# Exploring swaps in a minibinder for a Paenibacillus receiver domain protein

The target is the Cyclic-phosphate processing Receiver domain-containing protein from Paenibacillus.

Target sequence: MIHVYMDDYRRAPEGFTLARTTEECLLMLRECEVGVLSLDYDMGLDDETGGFVVKRIVLEALFPREIYLHTSSLAGRKEMFELLYPVRPEATLVHNGPVPMAKLREIVSGAAGL

Starting minibinder: PLAAARELFAVVERRGRRLSPRTRRRLARILRIAVEDWRRAGDRSPYARYMMRLILRIAAVIEAGEMEKHPSLYAEFLRRAR

The predicted pose of the binder on its target:
Amino acid sequence: MIHVYMDDYRRAPEGFTLARTTEECLLMLRECEVGVLSLDYDMGLDDETGGFVVKRIVLEALFPREIYLHTSSLAGRKEMFELLYPVRPEATLVHNGPVPMAKLREIVSGAAGL
Amino acid sequence: PLAAARELFAVVERRGRRLSPRTRRRLARILRIAVEDWRRAGDRSPYARYMMRLILRIAAVIEAGEMEKHPSLYAEFLRRAR
């Protein structure tokens, strides 16, 4: 199981695997067991947004255990949350914000995903 | 980074020749960034240096589409990973 942080610029927090593009993020969602996913909305100029990733998650049933939204774009965060939350599986947690420090500490200690 | 490498190498083993050149490039880039993040974290142990080099070697082999020619690299990773 891996944790994925999708961002075109920032470094991933410790314990996360970085996806620099929407296609790298979707590759890992399709092919790997993903525990925590943290999404930005605004990606590179030649890329899609976090909204595109969320639409693919819904359409292809690619839900990880938990989703966080670390974008500073209020409109982008709203779009992603509103697409995910109503249709989330019972086993999937969707959070309308970035990964909190307590959760980051859990991931580093190896207690994440319980 | 070892967990990421383990998962991604398993993808290559599972998919084999069905991976497109584009997907191989994506896998290799993810792995190289994971190694760079590990290096930036400051782990200079002999184990970390060895594993960084091994992961980078396997990433290059994946990108070239040559994993089937190097079965011992994956086996070595599995033996050494902790």

Every structure and every effect on binding described here is inferred by computation, and none has been measured.

## Design 1: A3D

Ala3, in the binder's first helix, only grazes target Ile2. What happens when it becomes a negatively charged aspartate?

Prediction: The swap is predicted to be tolerated, ranking about level with the starting design, which remains the running best. Asp3 brushes target Met1 and Ile2. The position probably lies too near the edge of the interface for the charge to matter.

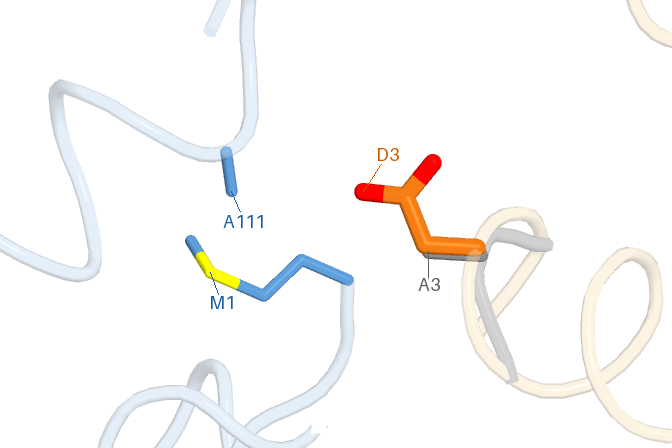
The A3D swap near target Met1 and Ala111, with the old side chain in gray, the new one in orange and target residues in blue. Dashes in these pictures mark polar contacts in a single prediction; the text goes by what most predictions agree on, which may be fewer bonds.

## Design 2: V11N

Binder Val11, also in helix 1, rests against target Glu31. How does a polar asparagine fare in its place?

Prediction: This design ranks far worse than the running best, and no reliable bound arrangement emerges. Valine may cover the nonpolar stem of the glutamate side chain, a job for which an amide is poorly suited.

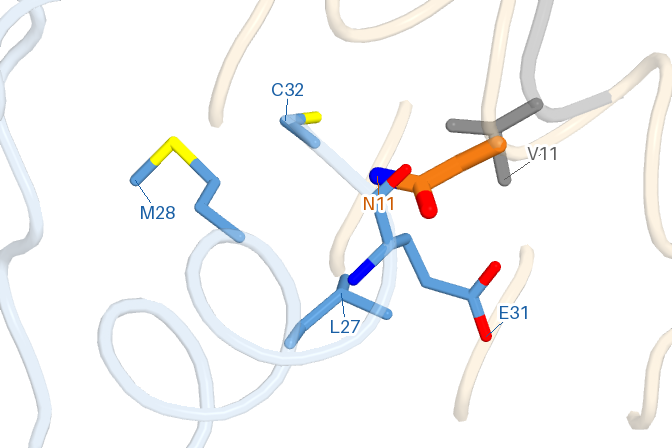
V11N laid onto the earlier design's pose, beside target Leu27, Met28, Glu31 and Cys32.

## Design 3: A4E

The methyl group of binder Ala4, in helix 1, sits against Thr17 on a target strand. What does glutamate do here?

Prediction: Predicted affinity falls sharply. The binder cannot be placed on the target with confidence, so there are no new contacts to interpret. A plausible reason is that a long, charged side chain does not fit the space that alanine occupies.

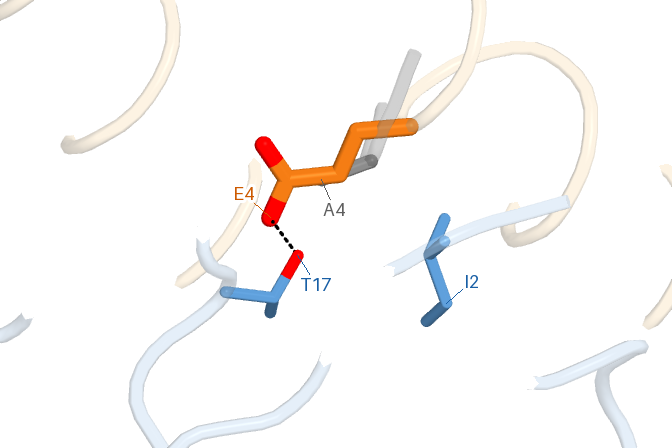
A4E with target Ile2 and Thr17.

## Design 4: A34V

Ala34, in the binder's second helix, has no consistent contact with the target. What follows from swapping it for the larger valine?

Prediction: The design is inferior to the running best by the score. Val34 makes only a glancing contact with target Thr17, which does not explain the decline. Valine branches close to the backbone and favors helices less than alanine does, so the cost may lie within the binder.

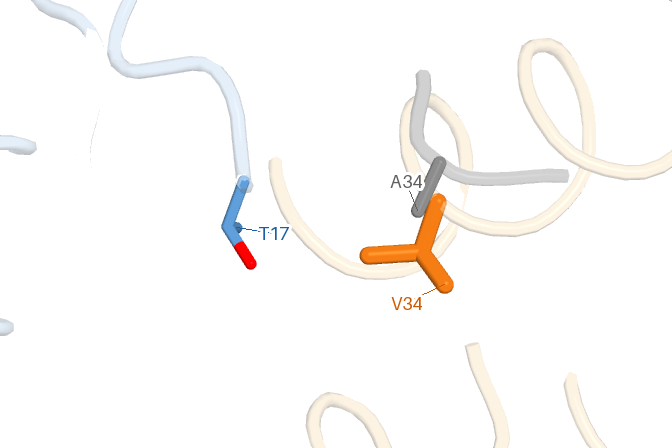
A34V with target Thr17.

## Design 5: R26Y

Binder Arg26, in helix 2, lies against Glu23 and Glu24 on a target helix. How does tyrosine compare?

Prediction: The swap is predicted to be severely damaging, leaving the binder without a dependable position on the target. The positive charge beside the glutamates is gone, and the broad, rigid ring may be hard to accommodate where a flexible chain lay.

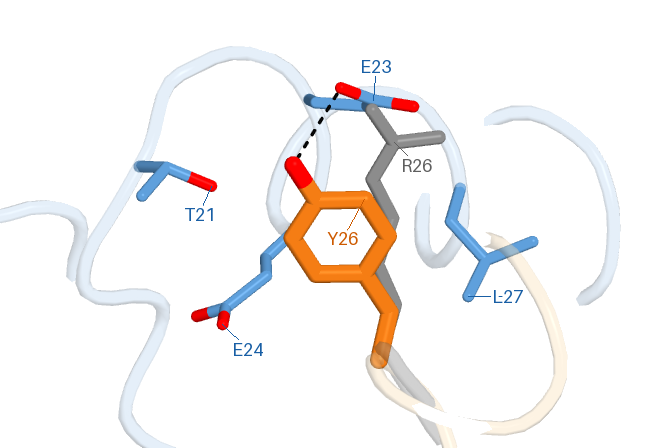
R26Y among target Thr21, Glu23, Glu24 and Leu27.

## Design 6: I30L

In helix 2, binder Ile30 nestles against target Glu24 and Met28. What is the effect of its isomer, leucine?

Prediction: This swap is expected to hurt greatly, and the modelled complex becomes uncertain. Both residues are hydrophobic and equal in size, but they branch at different carbons. That suggests this spot on the target selects for shape as well as nonpolar character.

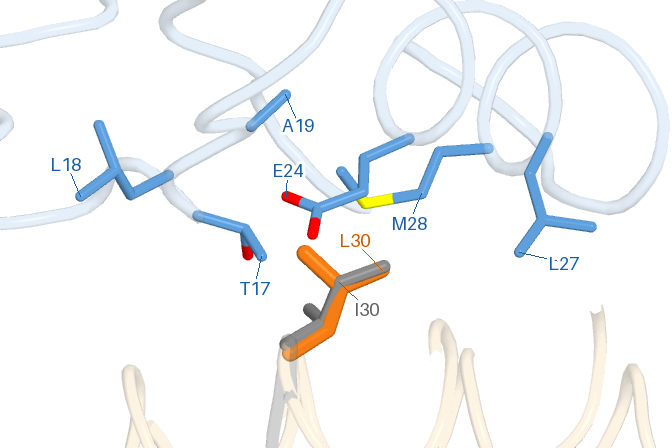
I30L overlaid on the earlier design's pose, with target residues including Leu18, Glu24, Leu27 and Met28.

## Design 7: D37T

Binder Asp37, further along helix 2, lightly touches target Leu18. What if it becomes an uncharged threonine?

Prediction: The design ranks worse than the running best. Thr37 keeps no lasting contact with the target. Losing so faint a touch hardly accounts for the result, and the cause remains unclear.

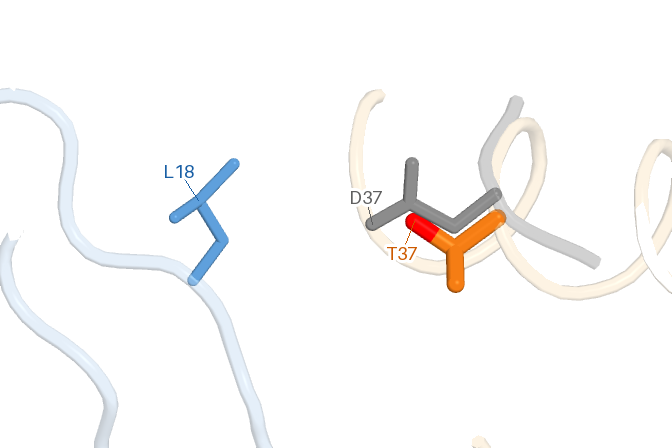
D37T with target Leu18.

## Design 8: A4N

Binder Ala4 leans on target Thr17. How does the design respond to asparagine, a neutral residue shorter than glutamate?

Prediction: Predicted affinity falls. This happens even though Asn4 forms a hydrogen bond to target Thr17 and binder Leu8 now settles against target Met28. Fitting a larger polar group here probably costs more than these contacts return, so an added hydrogen bond need not mean a better design.

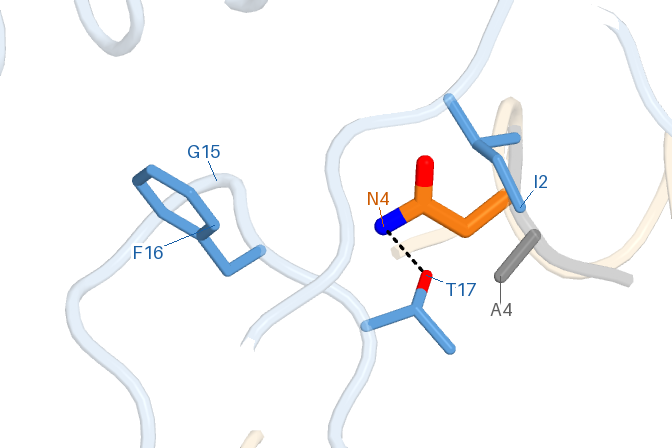
A4N beside target Ile2, Gly15, Phe16 and Thr17.

## Design 9: L8K

In the running best, binder Leu8 of helix 1 just skims target Met28 and Cys32. What comes of putting lysine there?

Prediction: By the score, the design is far inferior. No trustworthy docking is found. Lysine may bring a charge into nonpolar surroundings, or it may disturb the binder's own packing. Light contact with the target does not guarantee that a residue is free to change.

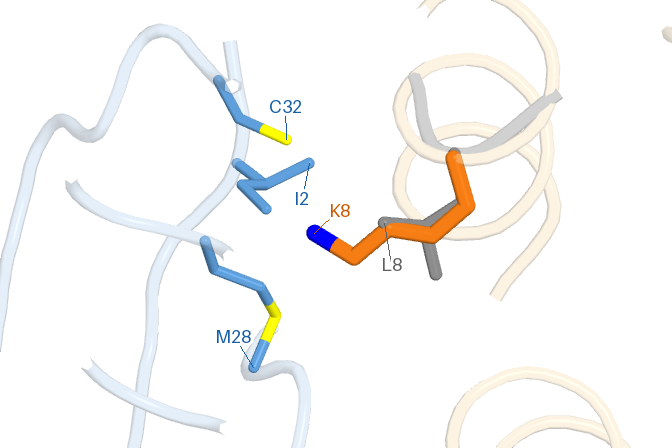
L8K laid onto the earlier design's pose, near target Ile2, Met28 and Cys32.

## Design 10: V11S

Binder Val11 presses against target Glu31. How does serine, with its small hydroxyl side chain, perform at this position?

Prediction: The swap is expected to hurt badly, and the binder's placement is unresolved. Serine and asparagine differ in size but share this outcome, which points to valine's nonpolar surface as the likely requirement.

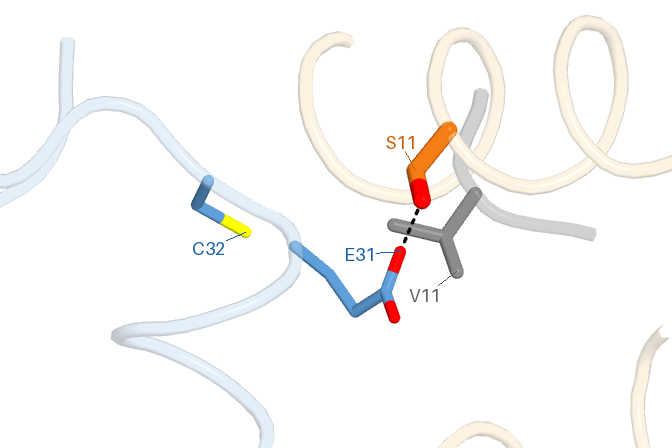
V11S with target Glu31 and Cys32.

## Design 11: A4S

Serine adds a single oxygen to binder Ala4, the residue that meets target Thr17. Where does this design rank?

Prediction: It ranks about the same as the running best, so alanine stays. Ser4 keeps the packing against target Thr17 and adds a hydrogen bond to it, while binder Ile33 gains contact with target Arg20. Set beside glutamate and asparagine, serine suggests that small size matters more here than polarity.

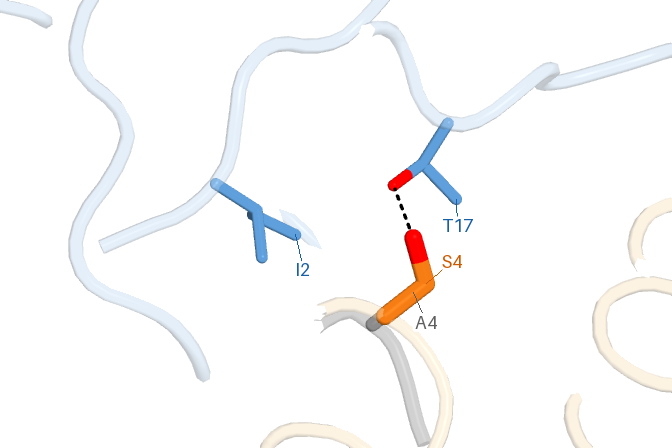
A4S with target Ile2 and Thr17.

## Design 12: E7Q

Binder Glu7, in helix 1, hydrogen-bonds to the backbone of target Met1 and lies against target Ile2. What changes with glutamine, its neutral counterpart?

Prediction: Predicted affinity rises, and E7Q is carried forward in the new running best. Gln7 packs against target Ile2 and Cys32, and its hydrogen bond goes to the backbone of target Glu33 instead.

An amide can donate a hydrogen bond as well as accept one, which may allow the new pairing. Removing a negative charge near target Glu31 and Glu33 could also ease repulsion.

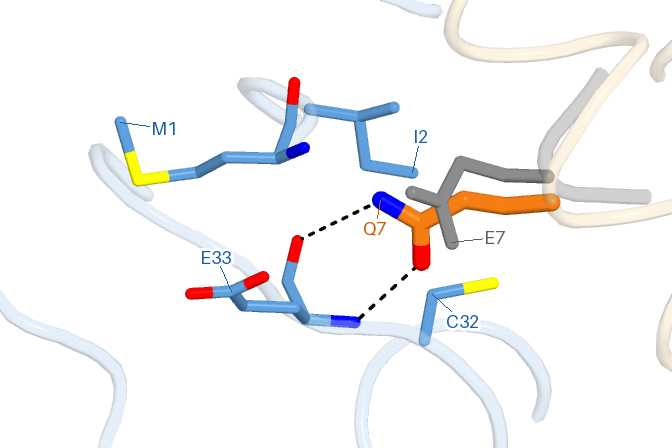
E7Q among target Met1, Ile2, Cys32 and Glu33.

## Design 13: T23W

With Gln7 in place, binder Thr23 in helix 2 contacts target Leu27. What does tryptophan do opposite this hydrophobic residue?

Prediction: The design ranks far worse than the running best and yields no convincing complex. Tryptophan and leucine are chemically compatible, so the likelier problem is bulk: the double ring may keep helix 2 from lying close to the target.

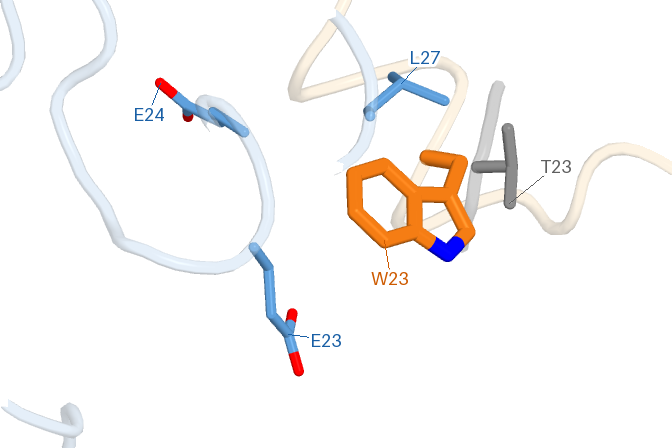
T23W with target Glu23, Glu24 and Leu27.

## Design 14: R26K

Binder Arg26 spans target Glu23 and Glu24. How does lysine, which carries the same charge, compare?

Prediction: The swap is predicted to be damaging. Lys26 still lies against target Glu24 but loses the contact with Glu23. Positive charge alone appears insufficient, and the way the side chain packs may count for more.

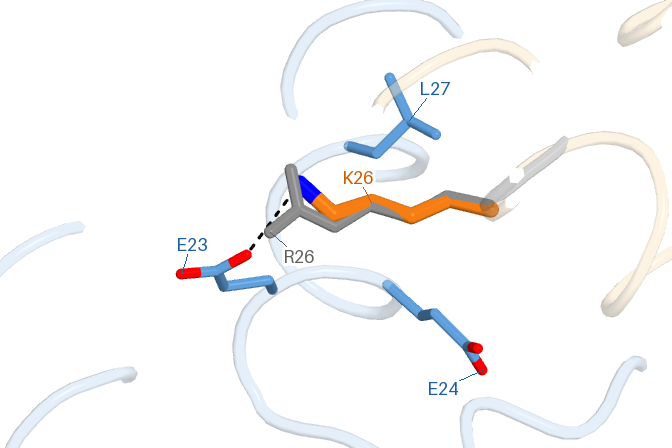
R26K beside target Glu23, Glu24 and Leu27.

## Design 15: I30K

Binder Ile30 touches both the acidic Glu24 and the nonpolar Met28 of the target. What happens with lysine between them?

Prediction: Predicted affinity falls steeply, and the bound geometry is left in doubt. Lysine could in principle pair with the glutamate, but it probably buries a charge while giving up isoleucine's close fit. Together with I30L, this suggests that the position needs a particular hydrophobic shape.

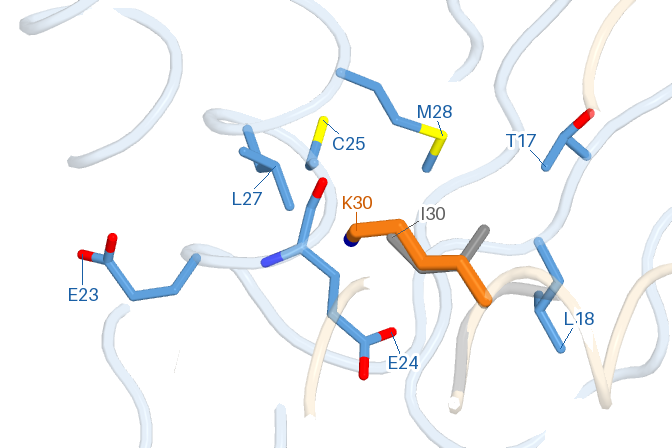
I30K overlaid on the earlier design's pose, with target residues including Leu18, Glu24, Leu27 and Met28.

## Design 16: I33R

Binder Ile33, in helix 2, rests on Leu18 of a target strand. What results from trading it for a long, positively charged arginine?

Prediction: The design is superior by the score and becomes the running best, now E7Q+I33R. Arg33 keeps the contact with target Leu18, lies along target Arg20 and forms a salt bridge with target Glu24. Meanwhile, binder Arg29 loses its own bridge to that glutamate and its contact with target Arg20.

Arginine's carbon stem can stand in for a hydrophobic residue while its tip reaches an acid. That combination seems to outweigh both the lost contacts and the nearby like charge of target Arg20.

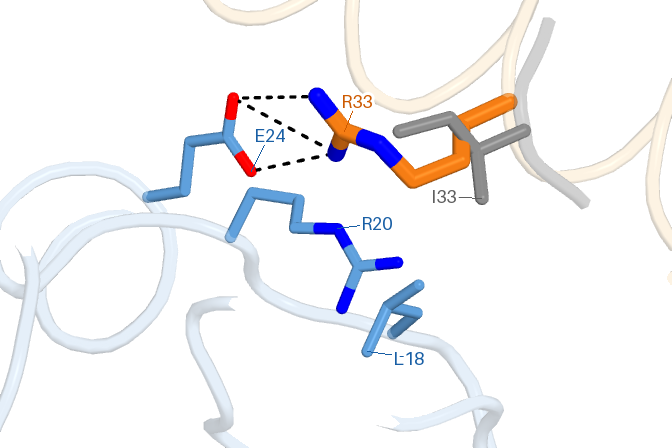
I33R with target Leu18, Arg20 and Glu24.

## Design 17: A4H

In E7Q+I33R, binder Ala4 still abuts target Thr17. How does histidine fare there?

Prediction: This swap is predicted to be highly damaging, with no clear seat for the binder on the target. The ring is probably too large. That fits the pattern at this position, where serine is tolerated, asparagine ranks worse, and the bigger glutamate and histidine rank far worse.

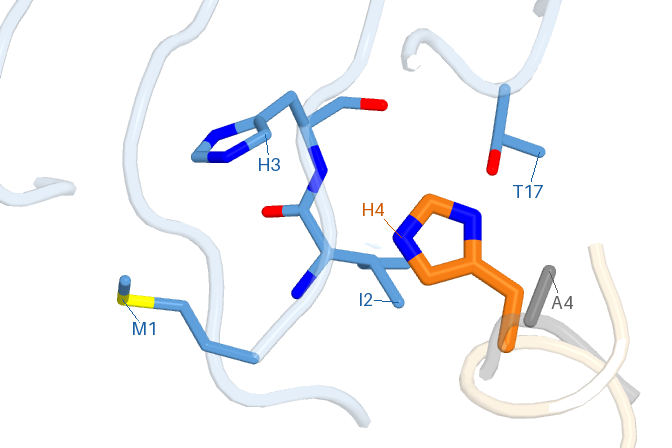
A4H laid onto the earlier design's pose, near target Met1, Ile2, His3 and Thr17.

## Design 18: R26L

In the running best, binder Arg26 now packs against target Glu23 alone. What is the effect of an uncharged, hydrophobic leucine?

Prediction: The swap is predicted to be advantageous and joins the running best. Leu26 contacts target Glu23 and Leu27. Elsewhere, binder Arg22 gains packing and a salt bridge with target Glu23, and binder Arg29 recovers its bridge to target Glu24.

Leucine likely fits against the target helix better than lysine or the bulky tyrosine, while leaving the glutamates to neighboring arginines. Those other swaps were made without binder Arg33, however, so the comparison is indirect.

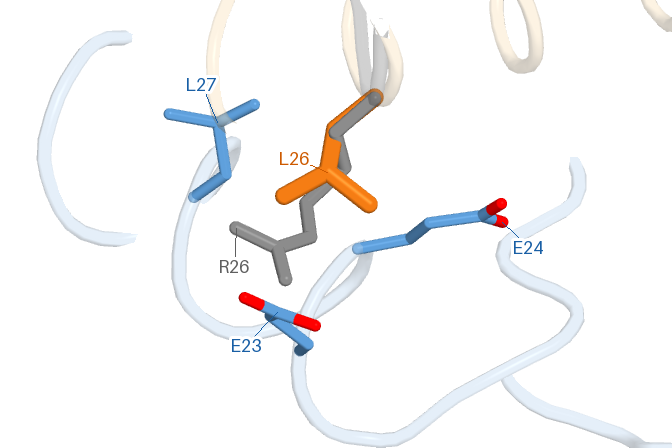
R26L with target Glu23, Glu24 and Leu27.

## Design 19: A3D

In E7Q+R26L+I33R, binder Ala3 makes faint contact with target Met1 and Ile2. What does aspartate do in this setting?

Prediction: Predicted affinity is essentially unchanged, and the running best keeps alanine. Asp3 grazes the same target residues. As in the starting design, the position seems too peripheral for this swap to matter.

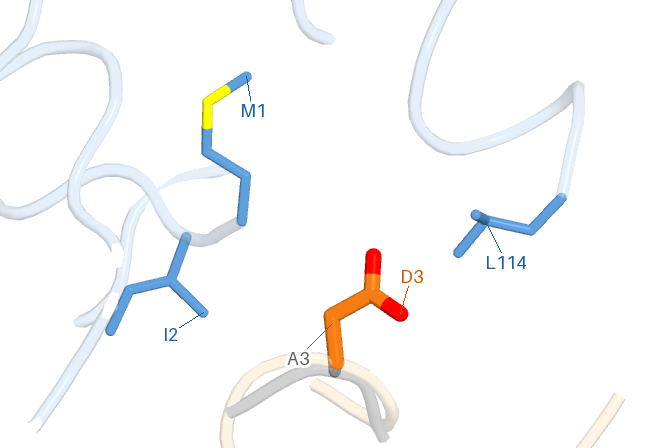
A3D near target Met1, Ile2 and Leu114.

## The overall best: E7Q+R26L+I33R

Final minibinder: PLAAARQLFAVVERRGRRLSPRTRRLLARILRRAVEDWRRAGDRSPYARYMMRLILRIAAVIEAGEMEKHPSLYAEFLRRAR

This design ranks far better than the starting one, and its interface is predicted with confidence.

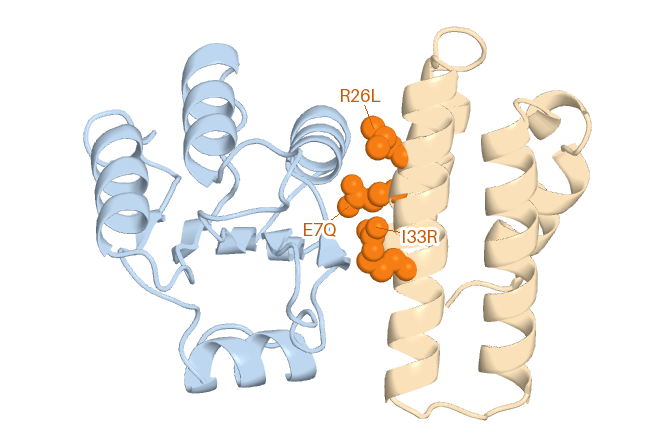
The whole final complex, with the target in pale blue, the binder in pale orange and the side chains that differ from the start as orange spheres.

## What does this target want from a binder?

On binder helix 1, the predictions favor a very small residue, alanine or serine, at position 4 against target Thr17. They prefer glutamine to glutamate at position 7, where it reaches the backbone of target Glu33, and they favor keeping the nonpolar Leu8 and Val11. Binder Arg14 and Arg15 form modelled salt bridges with target Glu31, though no swap tests their value.

On helix 2, the predictions favor close packing bordered by arginines. Binder Thr23, Leu26 and Leu27 gather around the target's Leu27, and binder Ile30 fits against target Glu24 and Met28. Arginine is preferred to isoleucine at position 33, where it both covers target Leu18 and pairs with target Glu24. Binder Arg22 and Arg29, neither of them varied, add bridges to target Glu23 and Glu24 respectively. Some like charges remain close, with binder Arg33 near target Arg20 and binder Arg40 near target Arg11.

The predictions argue most strongly against bulk at binder positions 4 and 23, lysine at 8, polar residues at 11, tyrosine at 26, and leucine or lysine at 30. They also disfavor lysine at 26, valine at 34 and threonine at 37. Overall, they favor side chains whose size and shape fit the site, with charged groups placed around that packed center.